# Designing a minibinder against a VWA-like domain-containing protein from Bacillaceae

Target sequence: MSWQRELLKIMQKNKNKKVALAIDTSNSQTDQSLIEKLRTFIKEMNPDTTLIQADFKIRDISNVTEEKALTYYKHGKSSYTDVLEWANEEEIDTLLYVTDLTGYIYDELTLKPFIYWLVPDQFKPKAPFGKVLNIT

Starting binder sequence: QERRIYVLVRGGYYLVNGEAYYVPEDEELEEFDEEREAIADRIIELFNAGNITEEFRALLARLA

Predicted structure:
Amino acid sequence: MSWQRELLKIMQKNKNKKVALAIDTSNSQTDQSLIEKLRTFIKEMNPDTTLIQADFKIRDISNVTEEKALTYYKHGKSSYTDVLEWANEEEIDTLLYVTDLTGYIYDELTLKPFIYWLVPDQFKPKAPFGKVLNIT
Amino acid sequence: QERRIYVLVRGGYYLVNGEAYYVPEDEELEEFDEEREAIADRIIELFNAGNITEEFRALLARLA
């Protein structure tokens, strides 16, 4: 099954749920046209989706429909803890997290949302939890 | 200083100091019937071609 088909089914299952899209802005090598296509796809399927930009901390929280530039930090170490804690506090049902999964996660994290790691690479890293979907 | 991770998740597993903790995935994706599979095929064609148009949106509405 293609990643587009799987994402479509994920979004259909979550049409009545709280969804967030987080983009790891620590890696400037990510294909920006792919990220914009992904954002557009999610926007059209679930326009209420919250958009988060984060490297080692949350940099911006907006809505997927807002035309807001992504700001990448070339020295970025990434940490997922800030976004995961935010998603837990906001009672997000499903979090889509675009990243290469090289970031850090702090201990003692309680996690309620289901996580889909959207990896823009042909290498499929092993995630500590949730489900990995290669989007290339 | 690594610490033990205490995670309540819907699925997957994680490592703490080399120990694996497994939480079974319980997420089930909806099965599409033949008509919905055809609609999804067309949506994906339009998406891959960059044609985010009225047809694309109409097809999404039919899936909902």

All structures and outcomes here were computed, so they describe predicted interface quality and have no experimental support.

## 1. Tyr22Leu and Ala64Leu

Within the binder, Tyr22Leu and Ala64Leu together increased predicted affinity, and both were kept. Ala64, at the C-terminus, had only grazed the target. Leu64 lay against target Gln12 and Met45, and its backbone hydrogen-bonded to target Lys15. Position 22 made no lasting contact either way, so the larger hydrophobic terminus was the likelier cause, although the binder also shifted.

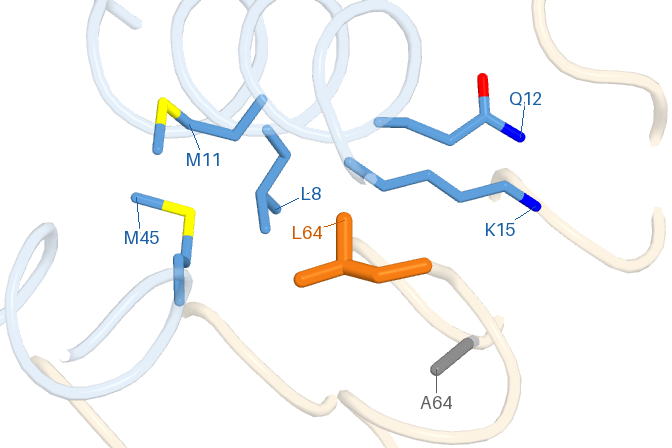
Ala64Leu near target Gln12, Lys15 and Met45, with the old side chain gray, the new one orange and target residues blue. Each close-up shows one of several predicted models, with close polar atoms joined by dashes; some don't hold up in repeat predictions, and the text doesn't count them.

## 2. Glu27Asp and Leu64Ala

Modelling placed Glu27Asp with Leu64Ala below the running best. Asp27, in a binder loop, gained a salt bridge to target Lys13 and contact with target Phe114. However, Ala64 gave up the leucine's contacts, and binder Ile44 left target Leu8. These losses may have outweighed the new charge pair.

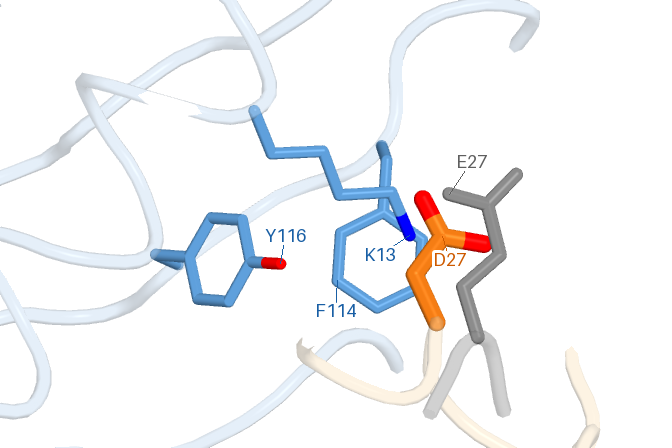
Glu27Asp beside target Lys13, Phe114 and Tyr116.

## 3. Glu30Thr, Ala40Met and Leu60Ala

Glu30Thr, Ala40Met and Leu60Ala amounted to a large downgrade in predicted binding. The candidate could not be placed reliably on the target. Binder Glu30 and Ala40 had been marginal contacts, whereas Leu60, in the second helix, had covered target Glu44 and Met45. Losing that cover or crowding position 40 could have been responsible.

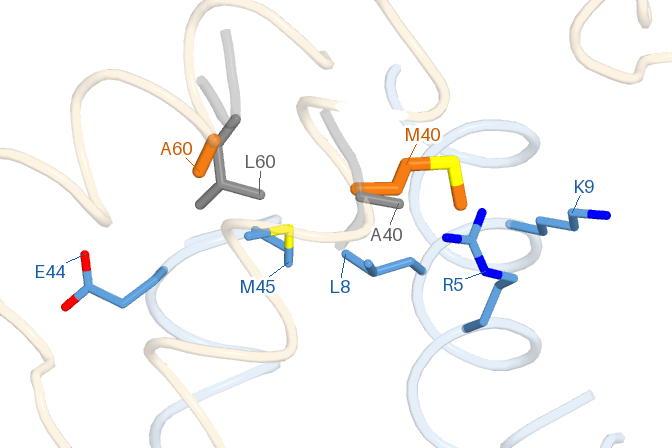
Ala40Met and Leu60Ala with target Arg5, Leu8, Lys9, Glu44 and Met45.

## 4. Glu27Ser, Phe32Asn and Asn48Leu

Glu27Ser, Phe32Asn and Asn48Leu lost heavily on predicted binding, and no dependable binding arrangement emerged. Binder Glu27 had rested on target Lys13, Phe32 on target Leu8 and Lys9, and Asn48 had hydrogen-bonded to target Gln4. Each replacement removed reach, hydrophobic surface or polar groups, so none could be singled out.

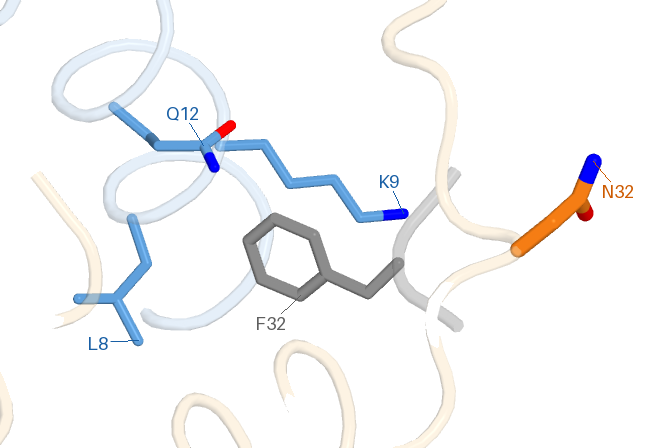
Phe32Asn, overlaid on the earlier design's pose, near target Leu8, Lys9 and Gln12.

## 5. Arg4Ser and Asp26Ser

The affinity of the Arg4Ser and Asp26Ser candidate was estimated to be close to that of the running best, which was retained. Ser4 turned a glancing contact into a closer one, hydrogen-bonding to the backbone of target Tyr106. Ser26 lost the aspartate's contact with target Lys131. The effects of these loop replacements may have cancelled.

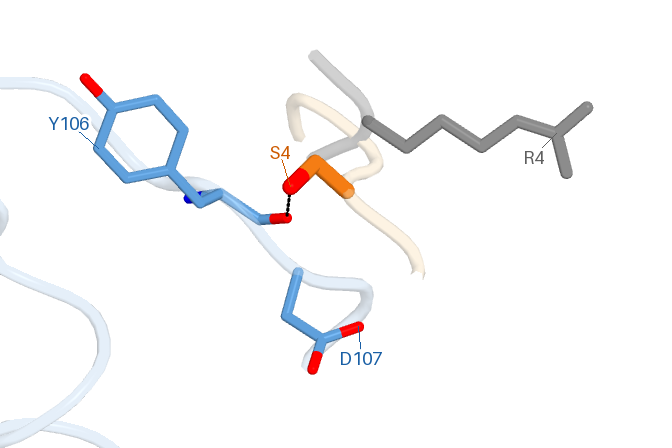
Arg4Ser near target Tyr106 and Asp107, with the old binder overlaid on the new pose.

## 6. Phe32Gln and Arg57Tyr

Phe32Gln and Arg57Tyr decreased the binder's predicted affinity. Gln32 only brushed target Lys9, where the phenyl ring had covered both Leu8 and Lys9. In the binder's second helix, Tyr57 traded a salt bridge with target Glu44 for a hydrogen bond and side-chain contact. The binder shifted, and contacts gained elsewhere apparently did not make up for the lost ring and charge.

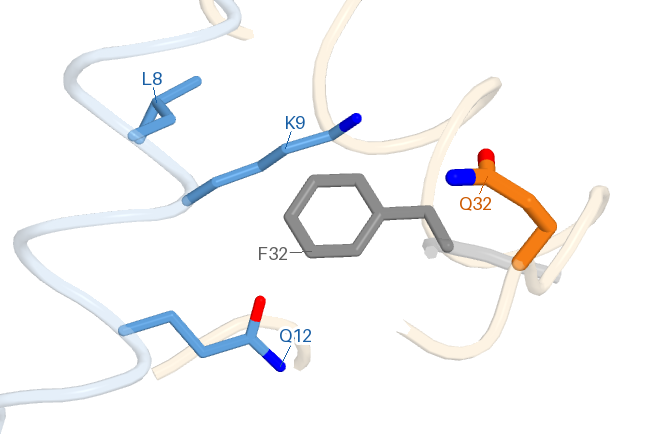
Phe32Gln beside target Leu8, Lys9 and Gln12.

## 7. Val7Ile and Arg36Gln

Val7Ile with Arg36Gln came out above the running best in the predictions, and both were carried forward. The slightly larger Ile7 just reached target Leu109 and Leu111, while position 36 stayed at the fringe of target Gln12. Elsewhere, binder Glu27 gained a hydrogen bond to target Tyr116. The replaced residues' own contacts explained little of the gain.

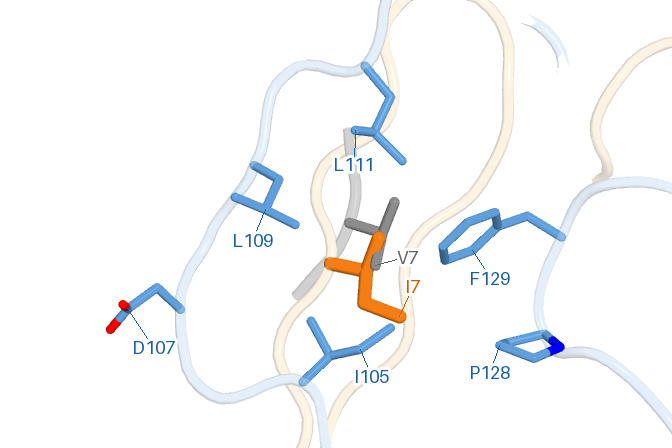
Val7Ile near target Leu109, Leu111, Pro128 and Phe129.

## 8. Ile5Arg and Glu25Tyr

Ile5Arg with Glu25Tyr was neutral for predicted binding, and neither was kept. Binder position 5 had no lasting target contact in either form. Tyr25 settled against target Phe114, which the glutamate had only skimmed, but the added aromatic contact brought no net benefit.

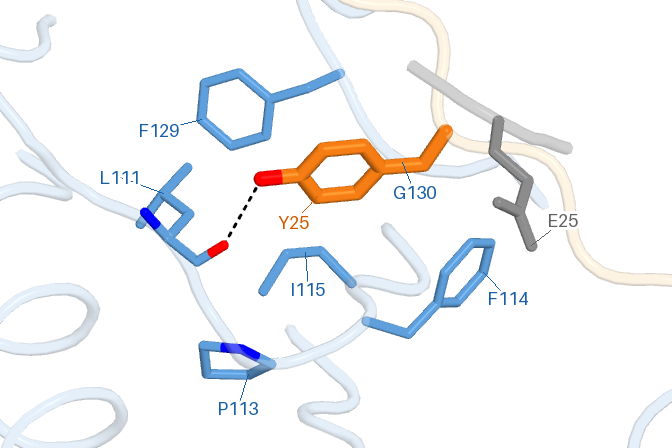
Glu25Tyr near target Leu111, Pro113 and Phe114.

## 9. Arg10Phe

Arg10Phe was a draw for predicted binding and was not adopted. The binder's loop arginine had lightly touched target Leu111, and the phenylalanine found no consistent partner, suggesting a peripheral position. Binder Glu27 lost its hydrogen bond to target Tyr116 without an evident cost.

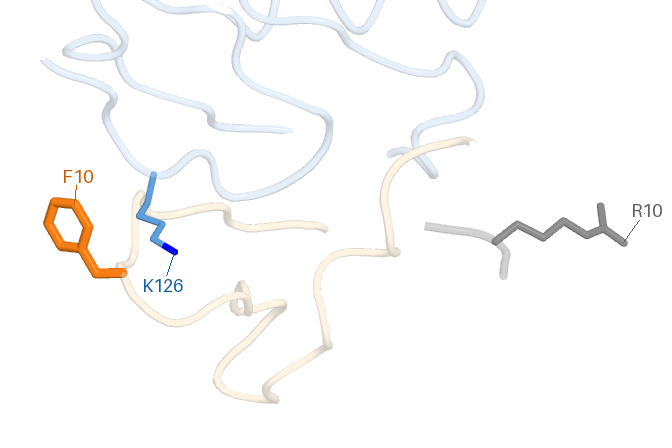
Arg10Phe near target Lys126, with the old binder overlaid on the new pose.

## 10. Glu27Trp, Phe47Leu and Phe56Asn

With Glu27Trp, Phe47Leu and Phe56Asn, estimated affinity was far lower than that of the running best, and the binder's placement became uncertain. Binder Glu27 had fitted among target Lys13, Phe114 and Tyr116, a site that tryptophan might overfill. Binder Phe47 and Phe56, one on each helix, had both leaned on target Phe41. Removing their rings plausibly weakened that hydrophobic cluster.

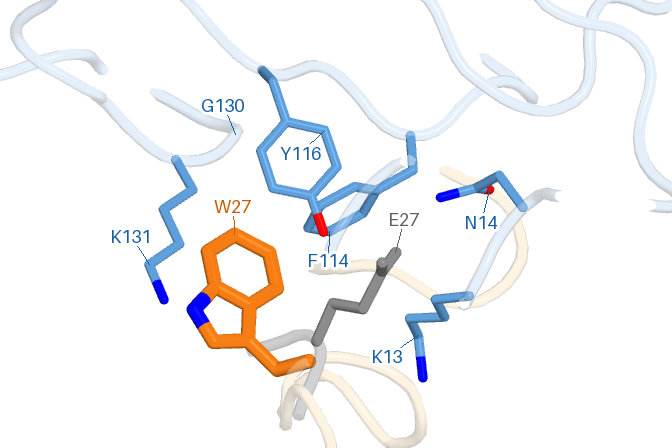
Glu27Trp near target Lys13, Asn14, Phe114 and Tyr116.

## 11. Glu27Gln

Glu27Gln alone increased the binder's predicted affinity and joined the running best. Gln27 kept the glutamate's contacts with target Lys13, Phe114 and Tyr116, including the Tyr116 hydrogen bond, and added hydrogen bonds to target Asn14 and Thr94. An amide has the same reach as the carboxylate but donates as well as accepts hydrogen bonds, which probably suited this site.

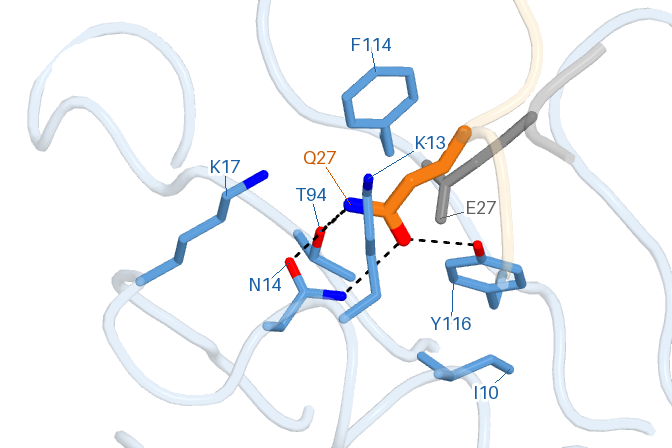
Glu27Gln among target Lys13, Asn14, Thr94, Phe114 and Tyr116.

## 12. Gln27Asp and Ala40Ile

The predictions put Gln27Asp with Ala40Ile far below the running best. The shorter Asp27 lost the glutamine's hydrogen bonds and hardly reached the site. Ile40, in the first helix, pressed against target Arg5 and Leu8, while the binder shifted and its Phe32 and Ile43 came off Leu8. The added bulk may have displaced useful neighbors.

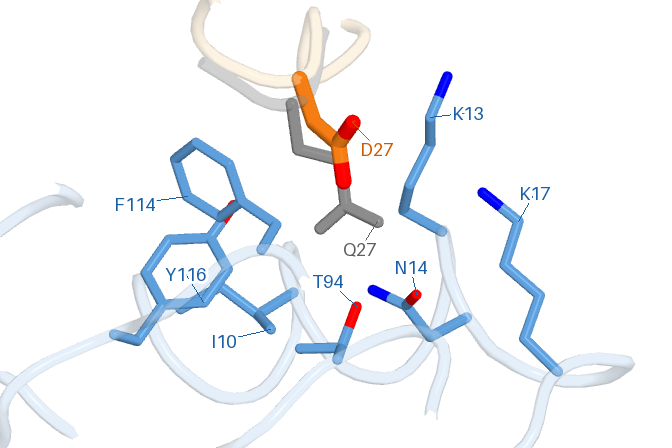
Gln27Asp among target Lys13, Asn14, Thr94, Phe114 and Tyr116.

## 13. Glu2Ala

Glu2Ala made no real difference to predicted binding, so the running best stood. Near the binder's N-terminus, Glu2 had grazed target Tyr104, whereas Ala2 sat against target Tyr106. Binder Tyr14 also picked up target Phe129, but these contacts seemed to matter little.

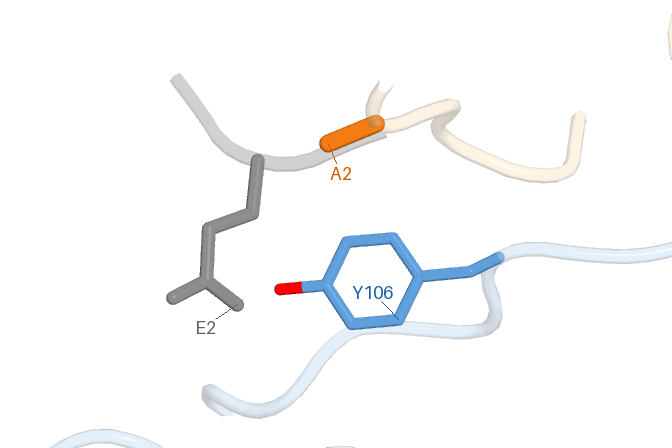
Glu2Ala near target Tyr106, with the old binder overlaid on the new pose.

## 14. Tyr21His and Gln27Glu

Tyr21His with Gln27Glu lost ground on predicted binding. His21, in the binder's second strand, no longer made the tyrosine's contact with target Glu108. Glu27 hydrogen-bonded to target Asn14 and Tyr116 but not Thr94. This agreed with the earlier preference for glutamine, though the histidine may have contributed.

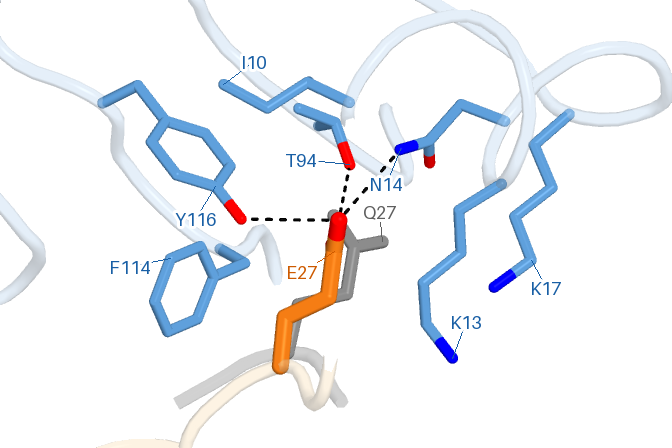
Gln27Glu among target Lys13, Asn14, Thr94, Phe114 and Tyr116.

## 15. Arg4Gln

The Arg4Gln candidate's estimated affinity was about that of the running best, and it was set aside. Neither side chain engaged the target consistently. Binder Tyr14 and Val16 gained contacts and Gln27 lost one with target Lys13, to no net effect. As with serine earlier, position 4 appeared tolerant.

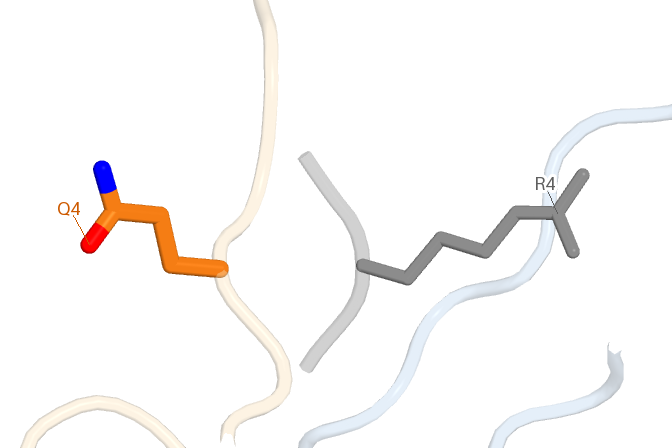
Arg4Gln, with the old binder overlaid on the new pose and no target residue close enough to draw.

## 16. Glu2Ala, Asp26Glu and Ile44Gln

Glu2Ala, Asp26Glu and Ile44Gln together raised predicted affinity, and all were kept. The longer Glu26 lay on target Phe114 and formed a salt bridge with target Lys131, both of which Asp26 had only brushed. In the first helix, Gln44 preserved the isoleucine's contacts with target Gln4, Arg5 and Leu8 and added hydrogen bonds to Ser2 and Arg5. Binder Arg3 and Tyr14 also engaged target Asp107. Ala2 had no lasting contact and had been neutral alone, making the other replacements likelier contributors.

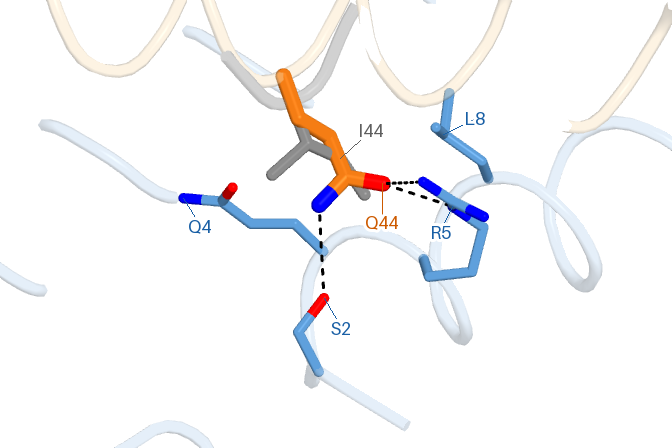
Ile44Gln beside target Ser2, Gln4, Arg5 and Leu8.

## 17. Ala40Leu and Arg57Tyr

Ala40Leu with Arg57Tyr was modelled far below the running best. The binder took a different orientation, with Leu40 against target Arg5 and Lys9. Tyr57 lay on target Leu8, and the arginine's salt bridge to target Glu44 was gone. Crowding at position 40, the lost charge or both may have undone the original arrangement.

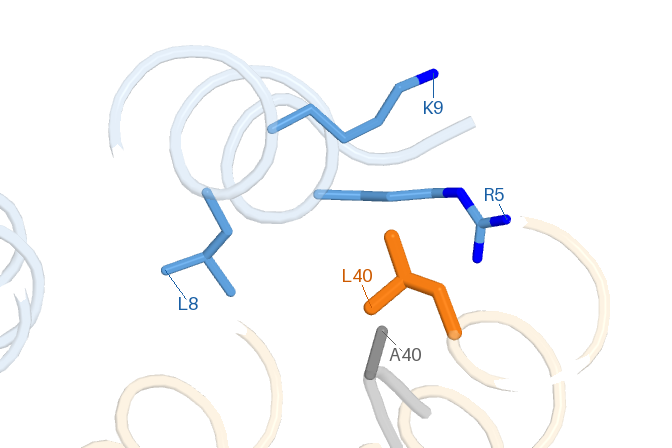
Ala40Leu near target Arg5, Leu8 and Lys9.

## 18. Ala40Lys and Phe56Leu

Ala40Lys with Phe56Leu was a severe downgrade in predicted binding and yielded no trustworthy complex. Binder Ala40 had sat against target Arg5, where a lysine would add bulk and a like charge. Leu56 removed the ring that had met target Phe41 and Glu44. Either could have been disruptive.

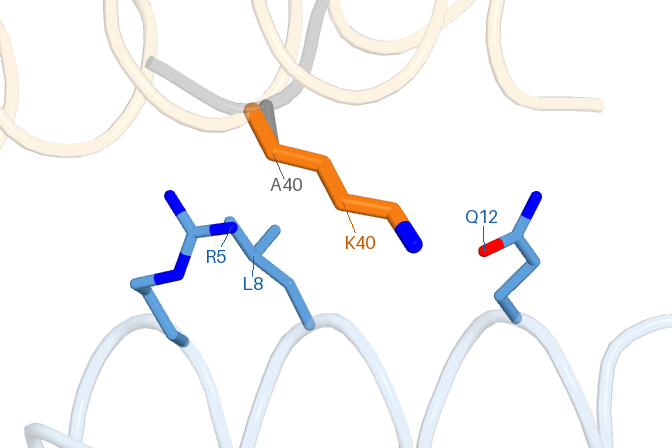
Ala40Lys near target Arg5, Leu8 and Gln12.

## The final design

Candidate 16 was the best overall, with a confidently modelled interface and far better predicted binding than the start. It carried Glu2Ala, Val7Ile, Tyr22Leu, Asp26Glu, Glu27Gln, Arg36Gln, Ile44Gln and Ala64Leu.

Final binder sequence: QARRIYILVRGGYYLVNGEAYLVPEEQELEEFDEEQEAIADRIQELFNAGNITEEFRALLARLL

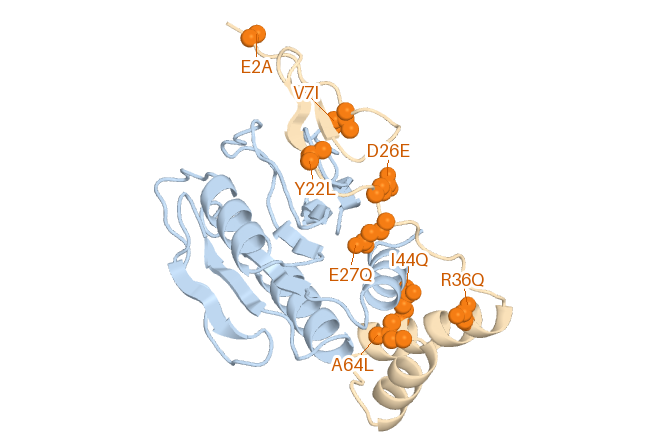
The final complex, with the target pale blue, the binder pale orange and side chains that differ from the start as orange spheres.

## What the target wants from a binder

The predictions favored hydrophobic cover over the target's helices: binder Phe32 on Leu8, Phe47 and Phe56 on Phe41, and Leu60 and Leu64 on Met45. Around this, they favored complementary polar groups, with binder Glu37 and Asp41 pairing with target Arg5, Arg57 with target Glu44, Gln44 bonding to target Ser2 and Arg5, and Asn48 to target Gln4.

In the binder's loop, they favored side chains with enough reach: Glu26 toward target Lys131 and Gln27 toward target Asn14, Thr94 and Tyr116. Gln27 was the only improvement shown in isolation. Binder Arg3, Tyr14, Val16 and Tyr21 extended the modelled interface along target Asp107 to Leu109, while positions 2, 4 and 10 tolerated the replacements tried.

The predictions disfavored candidates that shrank the hydrophobic anchors, replaced Arg57 with tyrosine, or put a short or very bulky residue at position 27. Every candidate that enlarged Ala40 fared far worse. These replacements always came with others, so their individual costs remained inferences, but the pattern favored keeping position 40 small.